Side-chain substitutions in a minibinder directed at a DUF4760 domain-containing protein

The target was a DUF4760 domain-containing protein from an unclassified Cryobacterium.

Target sequence: MELQMNLDWGDFPTWLGSSGALVAACLAGIISLQLRSRERKQAISSIHIDLTTGETAQARNVIGTVLYATDGLDLVGQREAISALFKLYWAVQRAQNTYRVYRLDAAAPGKMQGQEEFFLSWNFRELVENIVTFHRDYGERLHIKDEDAWNSFEERLRAGYPDLFNEFLASSAEG

Starting minibinder sequence: MKKKILKKIIQIIEGYRFKKKKGKPVTYLNVILLVEKYDIDEKSFRKIYYNNTDILKELGVFQ

Modelled complex:
């Protein structure tokens, strides 16, 4: 009799403890996912700021002018263009390190989850495209075709972003 | 031809700034994404952008 009455109370505290533990585990899981999502958004924003402001943005503008403006290399000058290219090599390396740490997929913008990752992937792809295009079109003329910085960039791109490598470098080799 | 596309790009930028009302600078990348909605291809935009940076800077478009 007492055991059955204590069993009711024993079952009640046990039932509450089990339900509370399950709820706490679910809440902890939800909070953990929210924190991971927030860290990922912060990393995306950080890379985006790095690629779109300051010295990197100026270097991107210099290279874009060389590639797309009429007589762009004459407007910019050889020394400034080469300096900008090296700044872009370093910007790619910084972005790749962040991508690796946060496991972001910069190689497939159409397959990205959410608009922010698409925005970042688009910036990264344009940066890579401009570096490759500049090296292809001006590498021999400016005597930078076989520079260590290029070889390092190419190796990192091939290893970390094979889809981008195939898109920009394999296609260029055929042309 | 290129003037016509530049005019359209300016109209798109001005519409975007009016709609936002925040006085935020319009970045080169924001404009690319906006012009793609109007079937202006990215390469054509790049050629126009980098040949007209003085005008676009006056409109508050930055890298």

Binding was never measured; all structures and effects described here were computed predictions.

Given R46N/K47F, the first candidate was expected to fall short of the starting design, the initial template, in binding the target. In the binder's third helix, R46 had packed against and hydrogen-bonded to target Y68 and formed a salt bridge with target E129, while K47 only grazed Y68. The candidate could not be placed reliably on the target, and the two effects could not be separated.

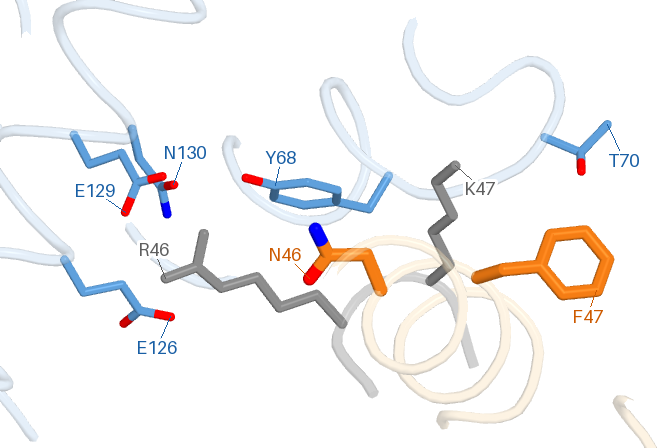
R46N/K47F overlaid on the template's pose near target Y68, E126 and E129, with old side chains gray, new ones orange and target residues blue. In every panel, a dashed line is a polar contact in that particular model; some don't hold up in repeat predictions, and the text doesn't count them.

Engineered into the template, R46Q loosened predicted binding. Again no dependable binding mode emerged. Glutamine can donate hydrogen bonds but is shorter than arginine and uncharged, so loss of the pairing with target E129 was a plausible cause.

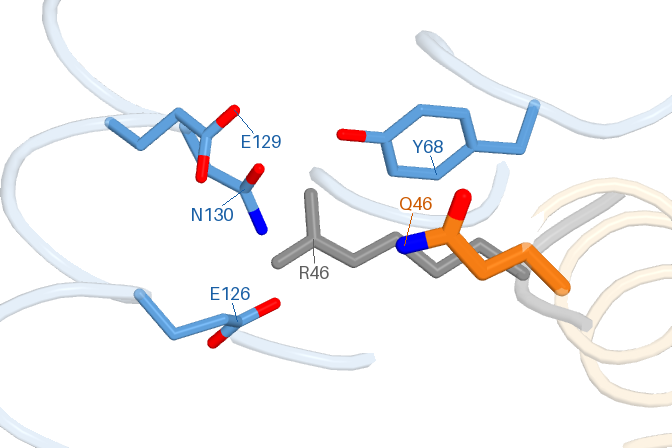
R46Q near target Y68, E126 and E129.

Against the template, R46I lost on predicted affinity. Its position on the target was also uncertain. Isoleucine offered neither charge nor a side-chain hydrogen bond, suggesting that hydrophobic surface alone could not replace arginine beside target Y68 and E129.

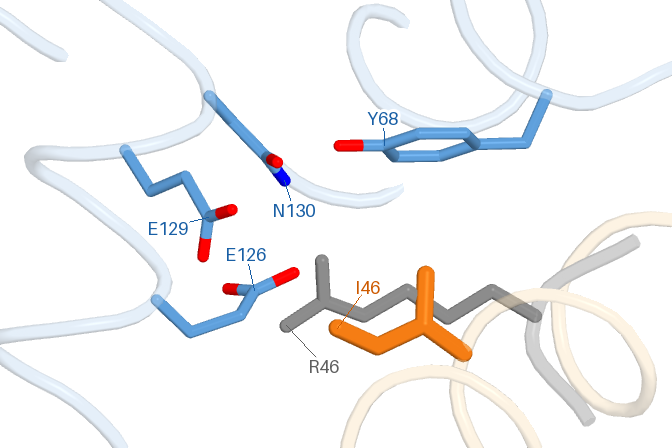
R46I near target Y68, E126 and E129.

If the binder carried L29V/L56F, its complex was predicted to form far more readily, and this candidate became the template. In the second helix, L29 had rested on target W122 and N123, whereas V29 lay against F119 and W122. Binder N30 gained packing on target F119, and binder Q63 a hydrogen bond to target N61. Position 56, in the fourth helix, made no persistent target contact before or after. The smaller valine may have seated the helix better on the aromatic rings, although F56 could have contributed through the binder's fold.

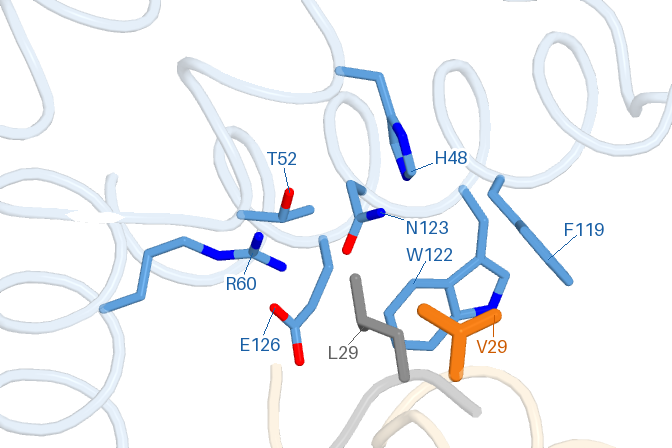
L29V near target F119, W122 and N123.

Modelling of N30R/L33E/K47L indicated greatly impaired binding. R30 only brushed target Q115 and F119, losing the packing of N30 on F119. E33 still lay against target F118, as L33 had, but brought a carboxylate to a nonpolar ring, which was probably costly. New packing of L47 on target Y68 did not rescue the combination.

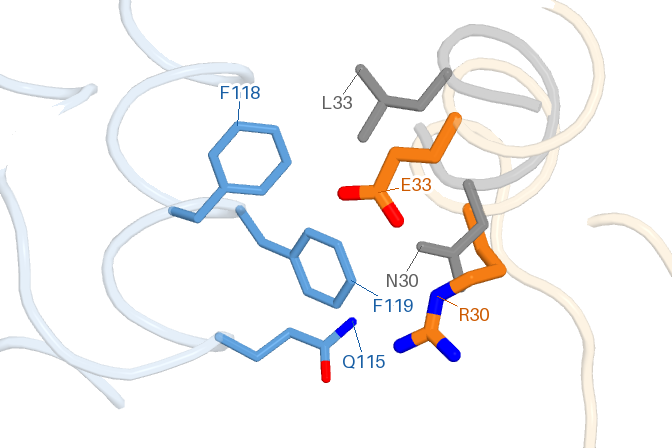
L33E and N30R near target Q115, F118 and F119.

With Y28F/R46Q/Y50F, the binder was expected to bind less well than the template. In the second helix, Y28 had packed on target W122 and hydrogen-bonded to E126; F28, lacking the hydroxyl, kept neither contact. Q46 retained packing and hydrogen bonding with target Y68 but lost the E129 salt bridge. In the third helix, F50 covered target N61, G64, T65 and Y68 as tyrosine had, giving up only A69. The lost polar contacts were likely, though unproven, causes.

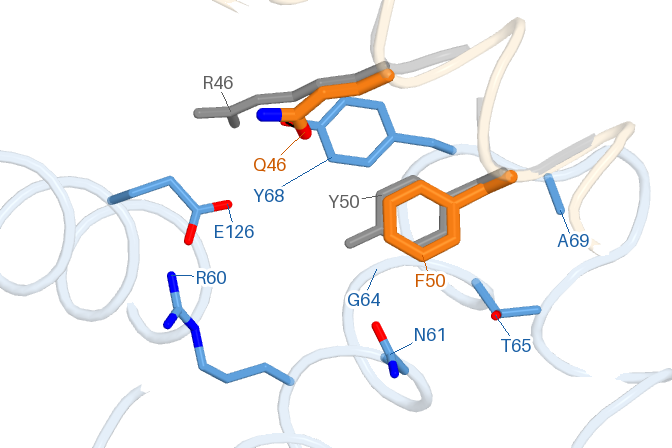
Y50F and R46Q near target N61, G64, T65, Y68 and E126.

Introduced into the template, K47I roughly preserved predicted binding and was not carried forward. Both lysine and isoleucine made only glancing contact with target Y68, consistent with a tolerant position at the edge of the interface.

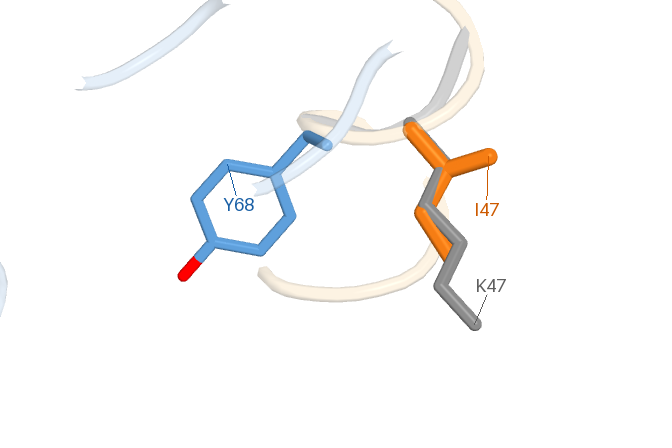
K47I beside target Y68.

Compared with the template, I32V about tied on predicted affinity and was not retained. Valine packed on target W122 from the second helix as isoleucine had, so either branched side chain appeared adequate. Binder N30 lost its packing on target F119 without evident cost.

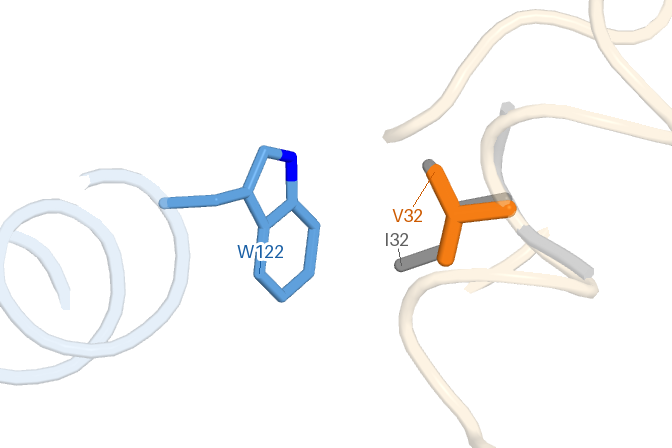
I32V beside target W122.

When the binder carried N30W/N51T, the complex was predicted to form less readily. W30 packed on target F119, as asparagine had. In the third helix, N51 had hydrogen-bonded to the backbone and side chain of T70, in a target loop; T51 merely packed on Y68 and A69. Threonine was probably too short to maintain those bonds, although tryptophan may have shared responsibility.

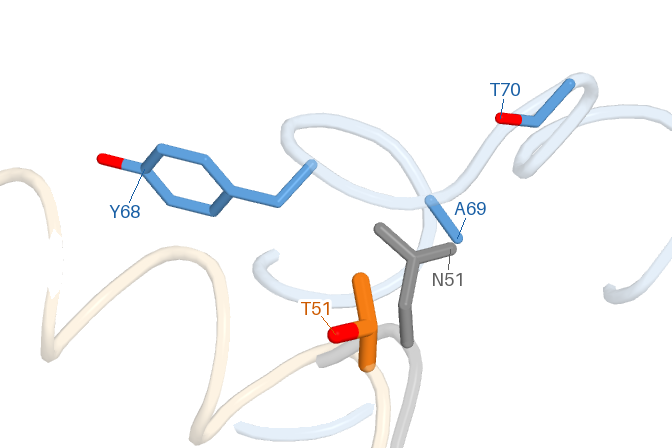
N51T near target Y68, A69 and T70.

The prediction for E42K was improved binding, and this candidate became the template. E42, in the third helix, had placed a negative charge close to target E129. Lysine instead formed salt bridges with target E126 and E129, apparently turning repulsion into attraction. The gain came even though binder N30 no longer packed on target F119.

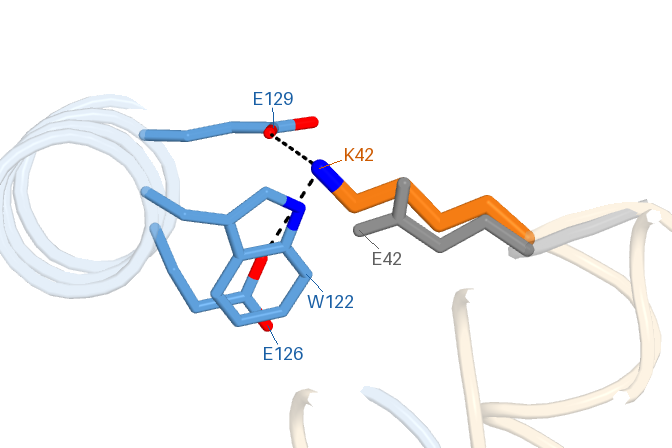
E42K near target W122, E126 and E129.

Given Y28N/N51L, the candidate was expected to fall far short of the template in binding. No reliable complex was obtained. Asparagine lacked the ring and reach with which Y28 engaged target W122 and E126, and leucine could not reproduce the hydrogen bonds of N51 to target T70 and the Y68 backbone. Either loss, or both, could have been responsible.

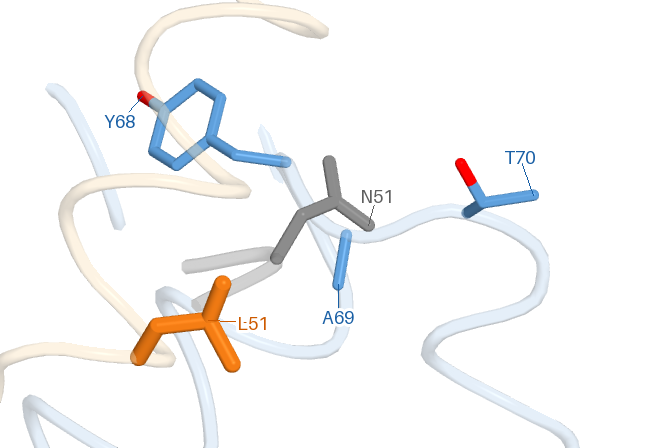
N51L overlaid on the template's pose near target Y68, A69 and T70.

Built into the template, N30R/I32W/Y50T greatly loosened predicted binding. The model found no convincing placement. N30 had scarcely touched target F119, but tryptophan may have crowded the site where I32 met target W122, and threonine could hardly span the target helix from N61 to Y68 as Y50 had.

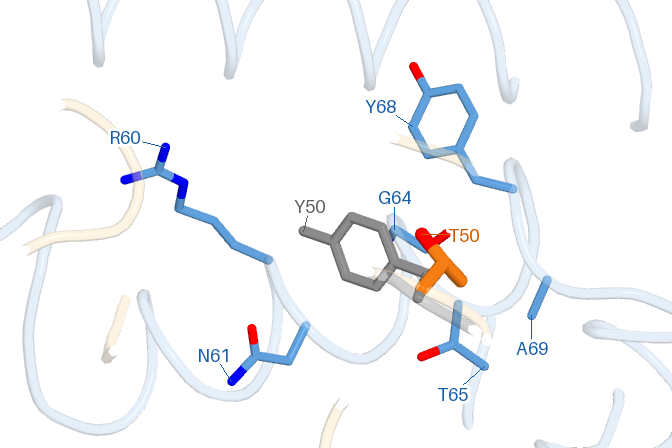
Y50T overlaid on the template's pose near target N61, G64, T65 and Y68.

Against the template, Y50G lost heavily on predicted affinity. Removing this side chain alone left the binding mode undefined. The ring had lain across target N61, G64, T65 and Y68, where the missing side chain of G64 presumably left room for close packing. Glycine may also have destabilized the binder's helix.

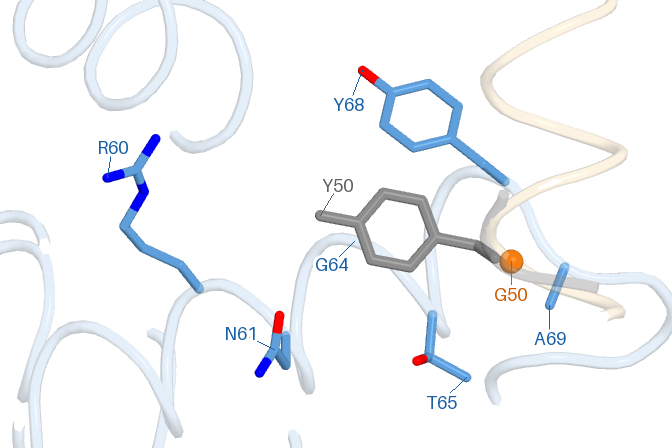
Y50G overlaid on the template's pose near target N61, G64, T65 and Y68.

If the binder carried Y28E, its complex was expected to form less readily. E28 gave up the contacts with target W122 and E126 and only skimmed A57 and N61, perhaps repelled by E126. Binder T27 gained packing on target T52, but binder Y50 lost target N61, and binder N51 its bond to the target Y68 backbone, suggesting a wider shift of the interface.

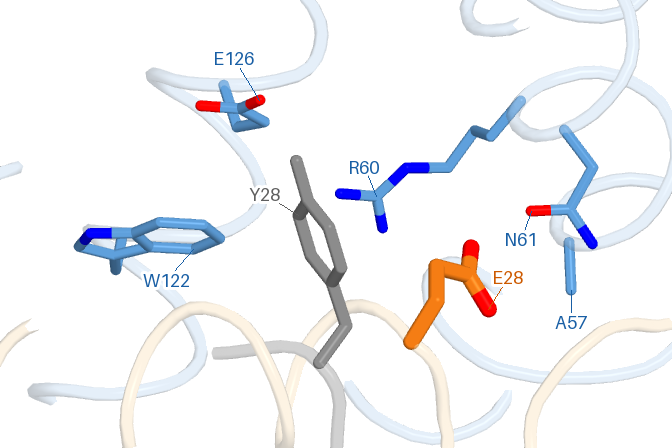
Y28E near target A57, N61, W122 and E126.

Modelling of Y28M/Y49E pointed to impaired binding. M28 held no lasting target contact, and E49, in the third helix, lost the light touch of Y49 on target N61. Binder R46 also lost its salt bridge to target E129, and binder Q63 its contact with target A57 and hydrogen bond to R60. Although not tested alone, methionine resembled the other replacements of Y28 in failing to reproduce its contacts.

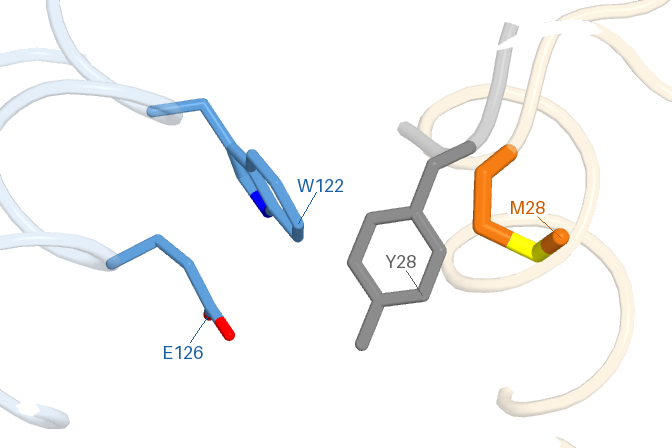
Y28M near target W122 and E126.

With K42L/R46P/Y50W, the binder was expected to bind far less well than the template. No trustworthy arrangement of the complex was found. The substitutions removed the charges of K42 and R46 that had paired with target E126 and E129, put a proline into the third helix and enlarged the ring lying over target G64. Any of these could have been disruptive.

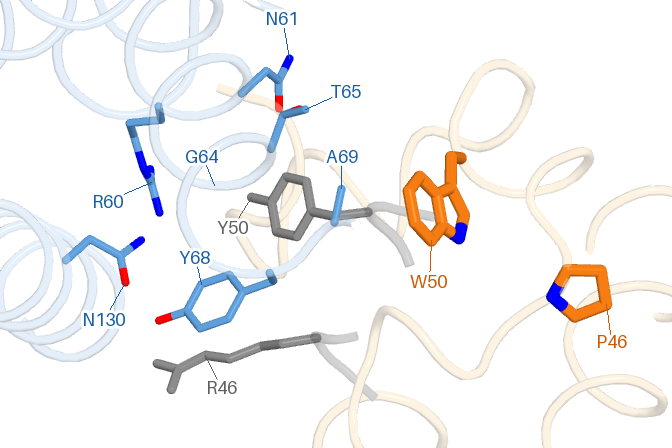
Y50W and R46P overlaid on the template's pose near target N61, G64, T65 and Y68.

Engineered into the template, V29S/K43R/K47I tightened predicted binding, and this candidate became the template. S29 kept the packing of valine on target F119 and W122, while binder N30 regained F119 and binder L33 reached W122, possibly because serine allowed a closer approach. In the third helix, R43 grazed target Y68 where lysine had made no lasting contact, and I47 now packed on that ring. K47I alone had been neutral in an earlier template, and the gain could not be assigned to one substitution.

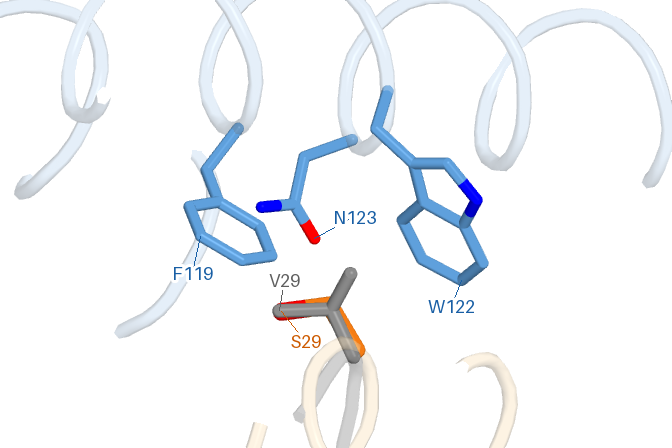
V29S near target F119, W122 and N123.

Compared with the template, Q63N lost on predicted affinity and was not retained. Q63, in the binder's terminal loop, had packed on target T52, A57 and R60 and hydrogen-bonded to R60 and N61. Asparagine made only marginal contact with T52, A57 and N61, suggesting that the same amide, one methylene shorter, could not reach its partners.

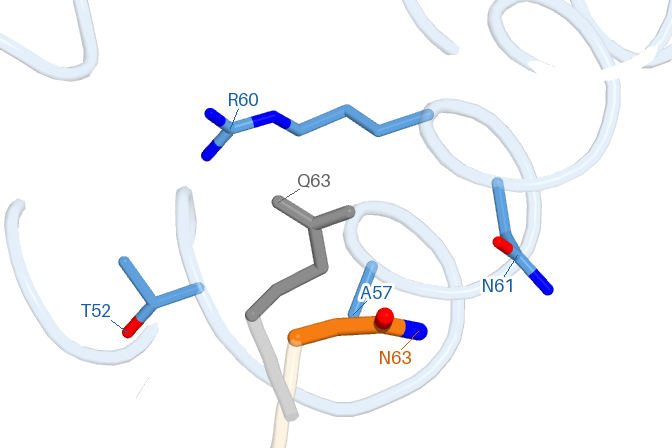
Q63N near target T52, A57, R60 and N61.

The best design overall carried L29S/E42K/K43R/K47I/L56F. It was predicted to bind far better than the starting design, with a confidently modelled interface.

Final minibinder sequence: MKKKILKKIIQIIEGYRFKKKKGKPVTYSNVILLVEKYDIDKRSFRIIYYNNTDIFKELGVFQ

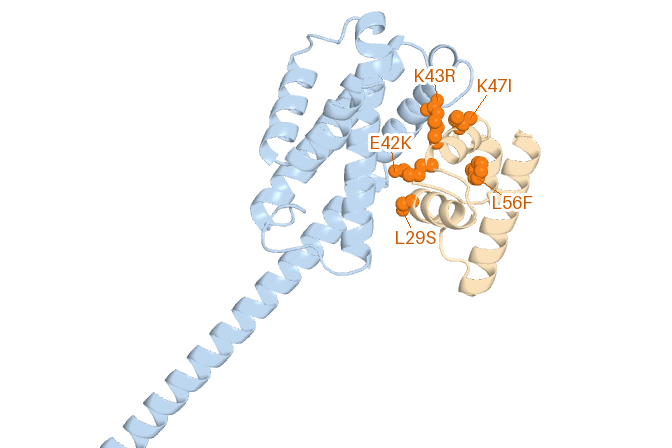
The final complex, with the target pale blue, the binder pale orange and side chains differing from the start shown as orange spheres.

Overall, the predictions favored positive charges at binder positions 42 and 46, facing target E126 and E129, with arginine at 46 also engaging Y68. They favored tyrosine at 28 to link target W122 and E126, tyrosine at 50 to cover the target helix around G64, asparagine at 51 to hydrogen-bond to the target T70 loop, and glutamine at 63 to reach target R60 and N61. The aromatic patch of target F118, F119 and W122 appeared to suit a small residue at binder position 29, isoleucine or valine at 32 and leucine at 33, while position 47 accepted lysine or isoleucine.

The predictions disfavored acidic residues at binder positions 28 and 42, uncharged replacements of R46, removal of the ring at 50 and a shorter side chain at 63. Glutamate at 33, bulky residues at 30 and 32, and replacements of N51 also appeared best avoided, although these were seen only in combination with other substitutions.